Substitutions in a minibinder against a DUF4304 domain-containing protein

The target is a DUF4304 domain-containing protein from Bacteroidota: MNKNDLIKLLDGIFSPLGFKRKGNNWLLNGEQLSKIVNIQRSSYSNAFYINYGYIIRALPLLNVRMHVENRLASTSKIEQKRITNLLDFEIGINKEKRLAELKVIITEKIVAQMQSINIEEELLNELRQRSHLNDISLIVKRHFNLQEEEEGEE

The starting minibinder is: MAKYSLVKIDVNGKVKILHKGESKEEIKKVLKKKLKKAKKEWDKIDNLSDLIIPIRRIFLINLETGEVFVESVMPIEPYIKFLEYLIKKV

This is the structural model for those sequences.
Amino acid sequence: MNKNDLIKLLDGIFSPLGFKRKGNNWLLNGEQLSKIVNIQRSSYSNAFYINYGYIIRALPLLNVRMHVENRLASTSKIEQKRITNLLDFEIGINKEKRLAELKVIITEKIVAQMQSINIEEELLNELRQRSHLNDISLIVKRHFNLQEEEEGEE
Amino acid sequence: MAKYSLVKIDVNGKVKILHKGESKEEIKKVLKKKLKKAKKEWDKIDNLSDLIIPIRRIFLINLETGEVFVESVMPIEPYIKFLEYLIKKV
């Protein structure tokens, strides 16, 4: 399995949903939010990451790919290891099995979320449910009037 | 004389120096300490937002040769794996 096989898988999932691909990015522009899916190769291994999230169209990007970024991941260590292995093409997994498992995981974890968030209020509601916002930049926090944790000592 | 610099880029794009080491042994100790801490934090994670750390990228720079090792480490697992890689490269 190679990068082109992963691209074809993602095309098969996201093109029917209206996403347009440019390079390693799939983009769907809405009125308030753009949705983006990205594949990223590790700089030191043959592993890939699948990133996904939202661009707030009212805000400048300022050298980031998206304003709110998530990565395909799991809190289950067993499931996380499987995701990692499925995206590491040096790991010997049957190509058809790998693609089928990735399709299920991507559909359940990425597509389902992205279909539920289409406007800024829905994105804000998701951010409010998080245990922390340490991964969210100041420009996004200020836009939504979220708490700025500037007790950043240390 | 520092020979190594460990640097991060945070969520706002700000560059912060985490450590300057004078020897391979010193920087390796720092990397091992960070690895141990990261593994303990990984064991505590109960929800997806806790998987994400406030580090977009981390760099190890060899100041004598100019060699740079860099990775995007936003989730804690890539951070752990990159630390393991760096320990072997030093």
């Amino acid at each position: 399995m190679n990068k082109n096989d992963l691209i074809k898988l993602l095309d098969g999932i996201f093109s029917p949903l209206g996403f347009k691909r440019k390079g390693n990015n799939w983009l769907l522009n809405g009125e308030q939010l753009s949705k983006i899916v990205n594949i990223q190769r590790s700089s030191y291994s043959n592993a890939f990451y699948i990133n996904y999230g939202y661009i707030i169209r009212a805000l400048p990007l300022l050298n980031v790919r998206m304003h709110v970024e998530n990565r395909l991941a799991s809190t289950s260590k067993i499931e996380q290891k499987r995701i990692t292995n499925l995206l590491d093409f040096e790991i010997g997994i049957n190509k058809e099995k790998r693609l089928a498992e990735l399709k299920v995981i991507i559909t359940e974890k990425i597509v389902a979320q992205m279909q539920s968030i289409n406007i800024e209020e829905e994105l804000l509601n998701e951010l409010r449910q998080r245990s922390h916002l340490n991964d969210i930049s100041l420009i996004v926090k200020r836009h939504f009037n979220l708490q700025e944790e500037e007790e950043g000592e240390e | 004389m520092a020979k190594y610099s460990l640097v991060k880029i945070d969520v706002n794009g700000k560059v912060k120096i985490l450590h300057k080491g004078e020897s391979k042994e010193e920087i390796k100790k720092v990397l091992k300490k960070k690895l141990k801490k990261a593994k303990k934090e990984w064991d505590k994670i109960d929800n997806l937002s806790d998987l994400i750390i406030p580090i977009r990228r981390i760099f190890l720079i060899n100041l004598e040769t100019g060699e740079v090792f860099v990775e995007s480490v936003m989730p804690i697992e890539p951070y752990i794996k990159f630390l393991e890689y760096l320990i072997k490269k030093v």

None of these binders has been made or assayed, so all structures and binding effects are predictions.

The first variant, E77L, replaces a glutamate in the binder's second helix that rests against target Gln80 and hydrogen-bonds to Thr84. Compared with the starting design, its predicted binding is worse. No reliable bound arrangement emerges. Leucine cannot form the hydrogen bond, which may explain the loss, and Glu77 stays.

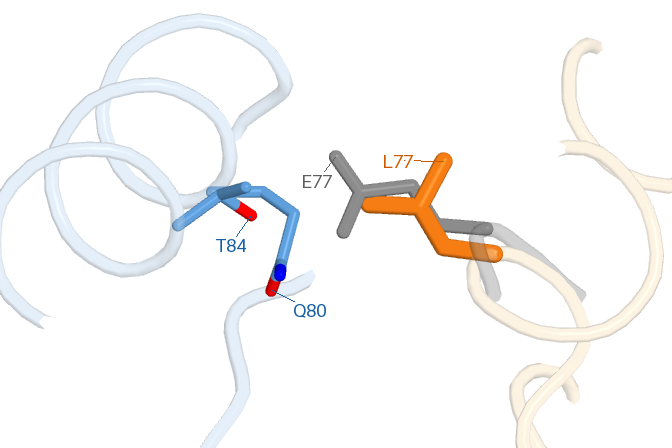
E77L beside target Gln80 and Thr84, with the old side chain gray, the new one orange and target residues blue. Each close-up shows one of several predicted models, with close polar atoms joined by dashes; the description keeps to bonds found in a majority of the models.

One turn along that helix, K81R changes a lysine that only grazes target Tyr44 and Thr84. The substitution seems to enhance predicted affinity. Arg81 packs against Thr84, probably helped by its longer reach and broad guanidinium group. This variant becomes the working design.

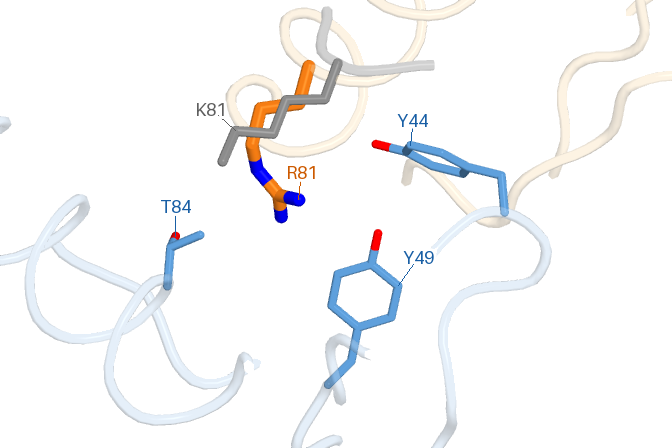
K81R with target Tyr44, Tyr49 and Thr84.

R81M exchanges that arginine, lying against target Thr84, for methionine. The binder may well hold the target less avidly, according to the prediction. Met81 merely brushes target Tyr44, suggesting that a flexible nonpolar chain does not reproduce the Thr84 contact. Arg81 is retained.

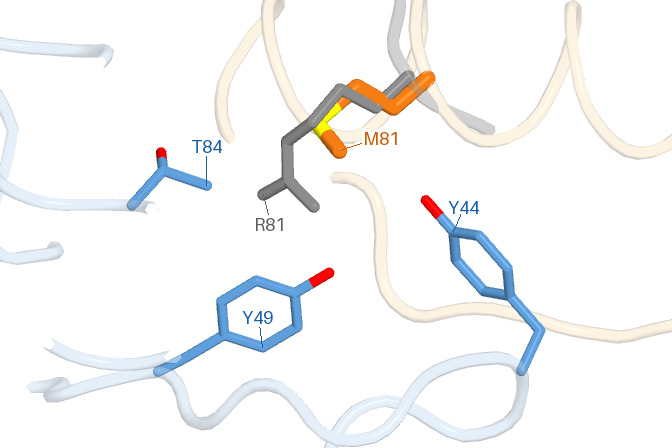
R81M with target Tyr44, Tyr49 and Thr84.

I45A and I52P alter two binder loop residues: Ile45 skims target Thr75, and Ile52 lies against Asp135. Introducing the pair raises computed affinity. Ala45 remains marginal, while Pro52 meets both His132 and Asp135 of the target. Proline may stiffen the loop in a suitable shape, although this variant cannot apportion the credit. Both substitutions enter the working design.

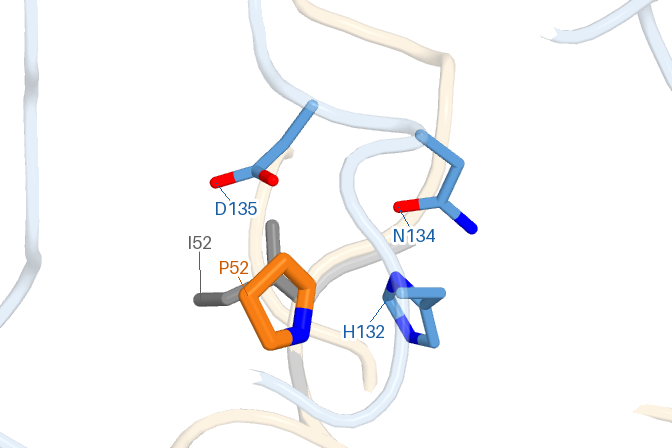
I52P with target His132, Asn134 and Asp135.

N47Y places an aromatic ring in the same loop, where Asn47 lightly touches target Thr75. Binding is expected to decrease sharply relative to the working design. The variant cannot be placed on the target with confidence. Asparagine may support the loop's shape in a way that tyrosine cannot, and it is kept.

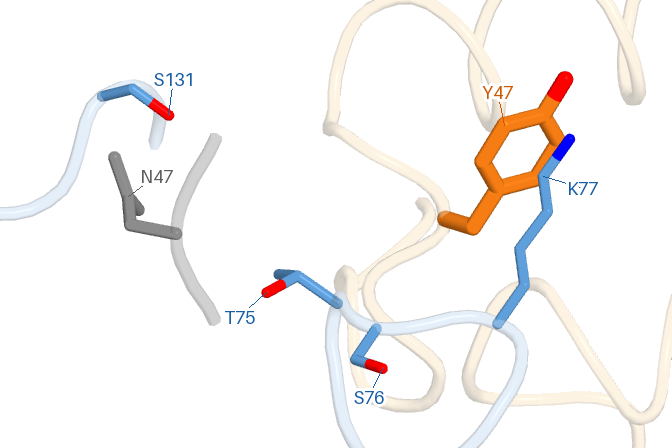
N47Y laid onto the earlier design's pose, near target Thr75, Ser76, Lys77 and Ser131.

R81K restores lysine in place of the arginine that contacts target Thr84. The predicted outlook for binding is strongly negative. Lys81 scarcely reaches Thr84, and contacts shift elsewhere, with binder Asp43 losing its salt bridge to target Lys77. Positive charge alone apparently does not account for the benefit of Arg81, which stays.

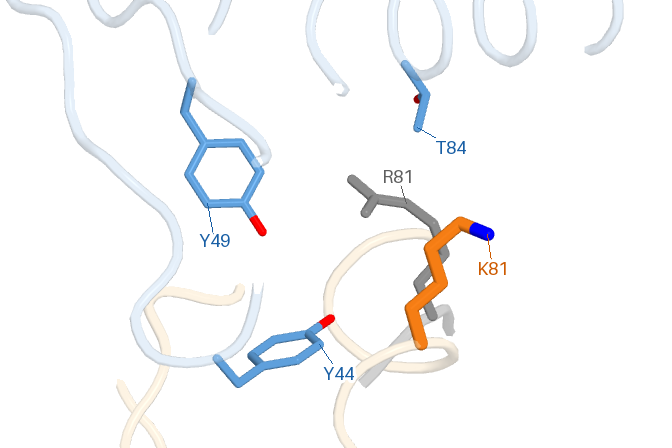
R81K with target Tyr44, Tyr49 and Thr84.

L51V shortens a binder loop residue seated against target Ser74 and Thr75. Set against the working design, its computed binding is far worse. No dependable complex is found. Valine branches close to the backbone and may both fall short of the target and strain the loop, so Leu51 remains.

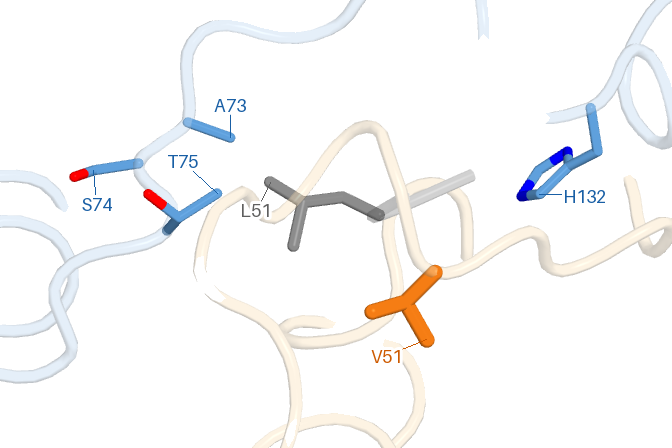
L51V laid onto the earlier design's pose, near target Ala73, Ser74, Thr75 and His132.

P52I reverts the proline that touches target His132 and Asp135, leaving binder Ala45 in place. The reversion seems to diminish modelled affinity. Ile52 keeps only the Asp135 contact. This isolates a contribution from proline, plausibly through loop rigidity or the added contact, and Pro52 is kept.

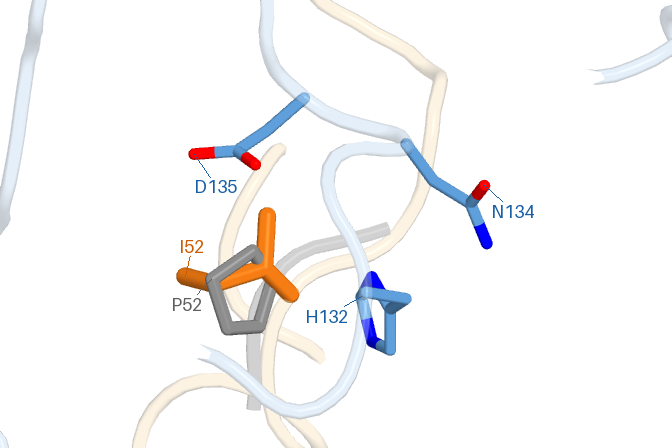
P52I with target His132, Asn134 and Asp135.

D10P and L51M come together. Binder Asp10, in the first strand, sits near the like charge of target Glu151, while Leu51 rests on target Ser74 and Thr75. With both changes, the binder is predicted to bind much less avidly. Pro10 and Met51 make only glancing contacts, and binder Ser72 loses a backbone hydrogen bond to target Arg71. A strand disturbed by proline or an ill-fitting methionine could be responsible, and neither is adopted.

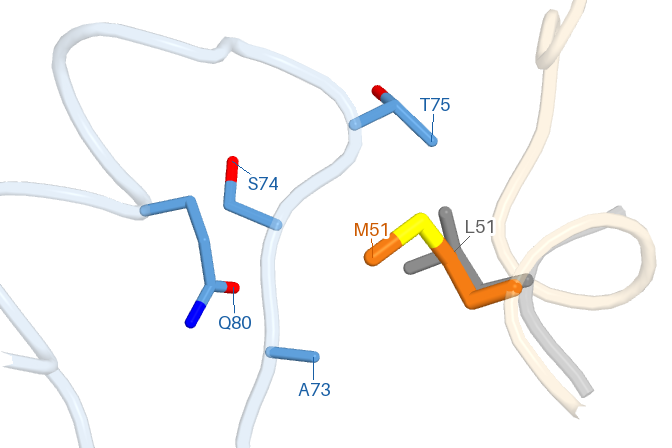
L51M with target Ala73, Ser74, Thr75 and Gln80.

L48H replaces a binder loop leucine that leans on target Ser74. Introducing histidine greatly lowers predicted affinity. The binder's placement becomes uncertain, perhaps because a flat, polar ring cannot supply leucine's nonpolar packing. Leu48 stays.

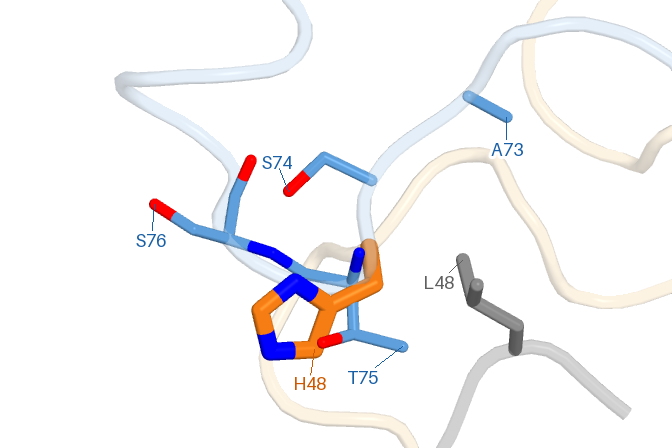
L48H laid onto the earlier design's pose, near target Ala73, Ser74, Thr75 and Ser76.

S72D lies in the binder's fourth strand, where serine hydrogen-bonds to target Arg71 through both backbone and side chain. Binding is expected to increase over the working design. Asp72 preserves the backbone bond, and its side chain now bonds to target Gln40. The carboxylate is a good acceptor and may also benefit from the positive charge of Arg71. It is carried forward.

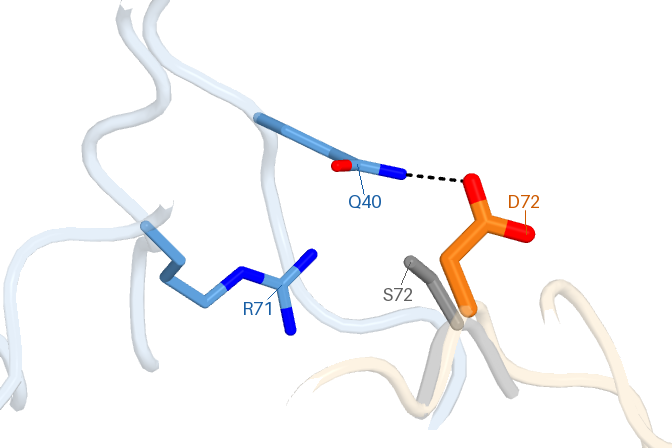
S72D with target Gln40 and Arg71.

P54S removes a binder loop proline nestled against target Asn134. The computed outlook for binding is much poorer. Ser54 hardly touches Asn134, and binder Ser49 and Leu51 lose their packing against target Arg130 and Thr75, respectively. The ring probably organizes neighboring residues as well as making its own contact, and Pro54 is retained.

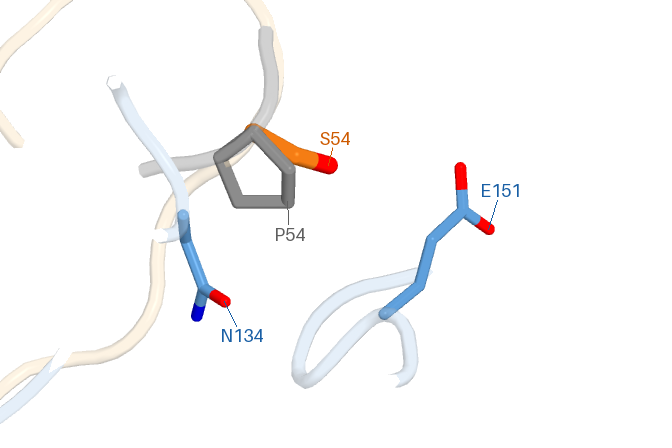
P54S with target Asn134 and Glu151.

N47L returns to binder Asn47, now at the fringe of target Thr75 and Ser131. Its predicted binding is judged far worse than that of the working design. Leu47 still grazes Thr75, so direct contacts do little to explain the drop. Since leucine is close to asparagine in size, polarity or backbone preference may matter more than bulk. Asn47 remains.

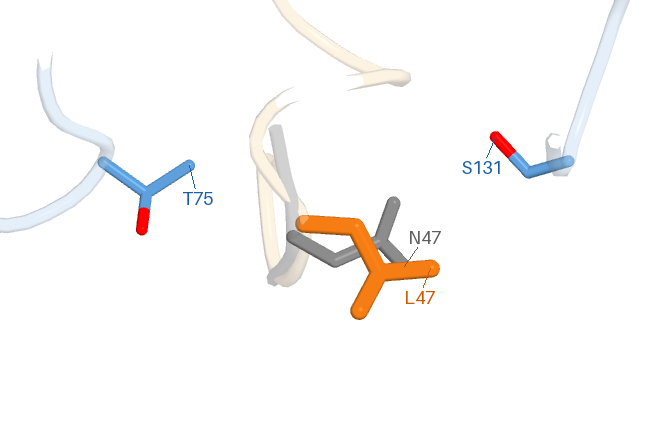
N47L with target Thr75 and Ser131.

V11Y and R81T change a binder loop valine that touches target Asp135 and the arginine that touches Thr84. Together they seem to leave predicted affinity intact. Tyr11 maintains the Asp135 contact, whereas Thr81 only skims target Tyr44. Both changes may be tolerated, or a gain at one may offset a loss at the other. Neither is carried forward.

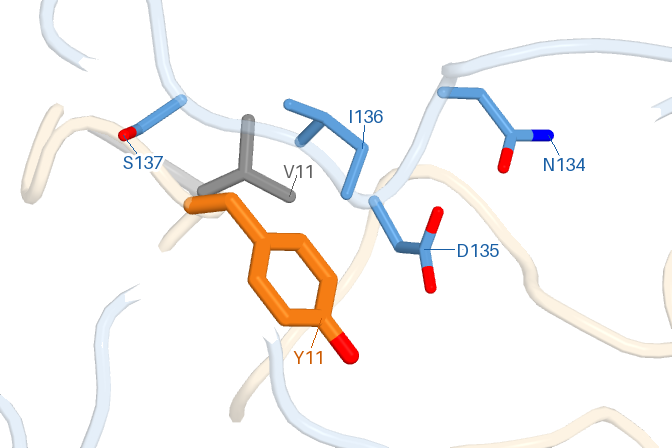
V11Y with target Asn134, Asp135, Ile136 and Ser137.

P75E puts an acid in place of a binder loop proline lying against target Arg71. In the prediction, the binder may well bind just as before. Glu75 also packs against Arg71 but forms no salt bridge, which may be why the complementary charge brings no gain. Pro75 is kept.

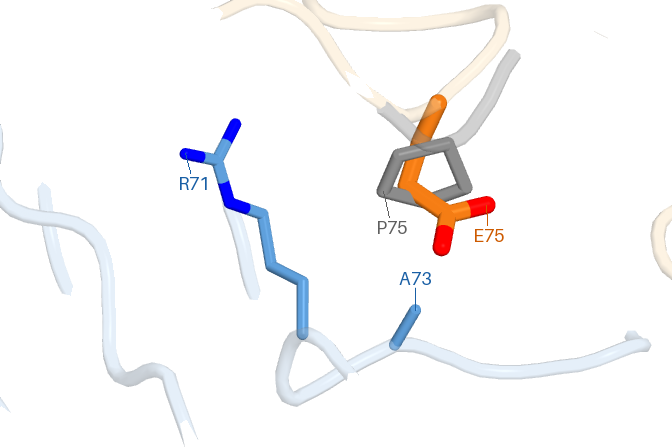
P75E with target Arg71 and Ala73.

D43E lengthens an acid in the binder's first helix that forms a salt bridge with target Lys77. Introducing glutamate keeps computed affinity about level. The bridge disappears, while the backbone of binder Trp42 gains a hydrogen bond to Lys77. The ion pair thus appears minor or replaceable, and the working design is unchanged.

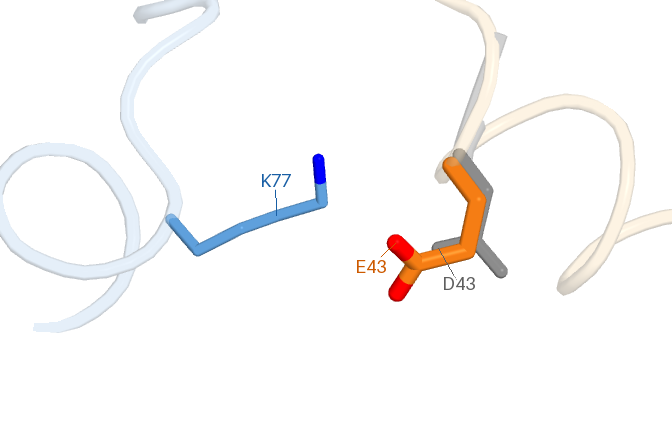
D43E with target Lys77.

W42R replaces the adjacent tryptophan, which lies across target Lys77 and Gln80. Binding is expected to fall steeply relative to the working design. Arg42 finds no lasting contact, the Asp43 salt bridge is lost, and binder Ser49 loses contacts with target Arg130 and Ser131. Removing a broad packing surface and adding positive charge near Lys77 are both plausible causes. Trp42 stays.

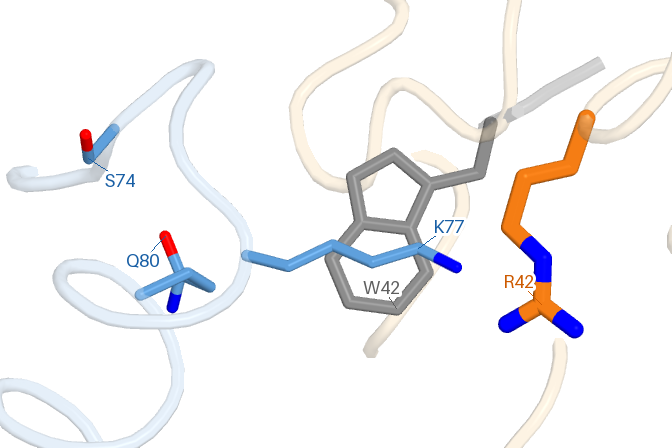
W42R with target Ser74, Lys77 and Gln80.

The best design overall carries I45A, I52P, S72D and K81R. It has a confidently modelled interface and is predicted to bind far better than the starting design: MAKYSLVKIDVNGKVKILHKGESKEEIKKVLKKKLKKAKKEWDKADNLSDLPIPIRRIFLINLETGEVFVEDVMPIEPYIRFLEYLIKKV

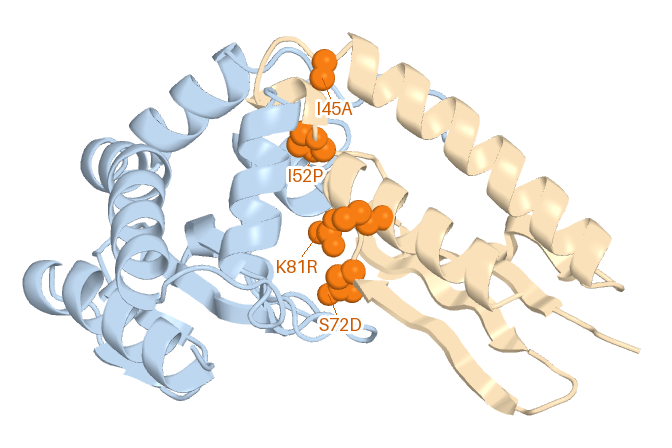
The final complex, with the target pale blue, the binder pale orange and side chains that differ from the start as orange spheres.

Against this target, the predictions favor a well-shaped binder loop spanning target Ser74 and Thr75 and the stretch from Arg130 to Asp135. That loop does best with prolines at 52 and 54, leucines at 48 and 51, and asparagine at 47. Elsewhere on the binder, they favor tryptophan at 42 against target Lys77 and Gln80, aspartate at 72 beside Gln40 and Arg71, and glutamate at 77 and arginine at 81 facing the target helix that bears Gln80 and Thr84. Binder Ser49 and Asp50 bond to target Ser131, binder Glu71 bonds to Ser42, Ser43 and Tyr49, and binder Phe82 and Tyr85 cover Tyr44, although no variant probes these positions.

The predictions tolerate glutamate at binder position 43 or 75 without rewarding it. They disfavor arginine at 42, hydrophobic replacements at 47 or 77, a polar ring at 48, a shorter branched chain at 51, lysine or methionine at 81, and giving up the proline at 52 or 54.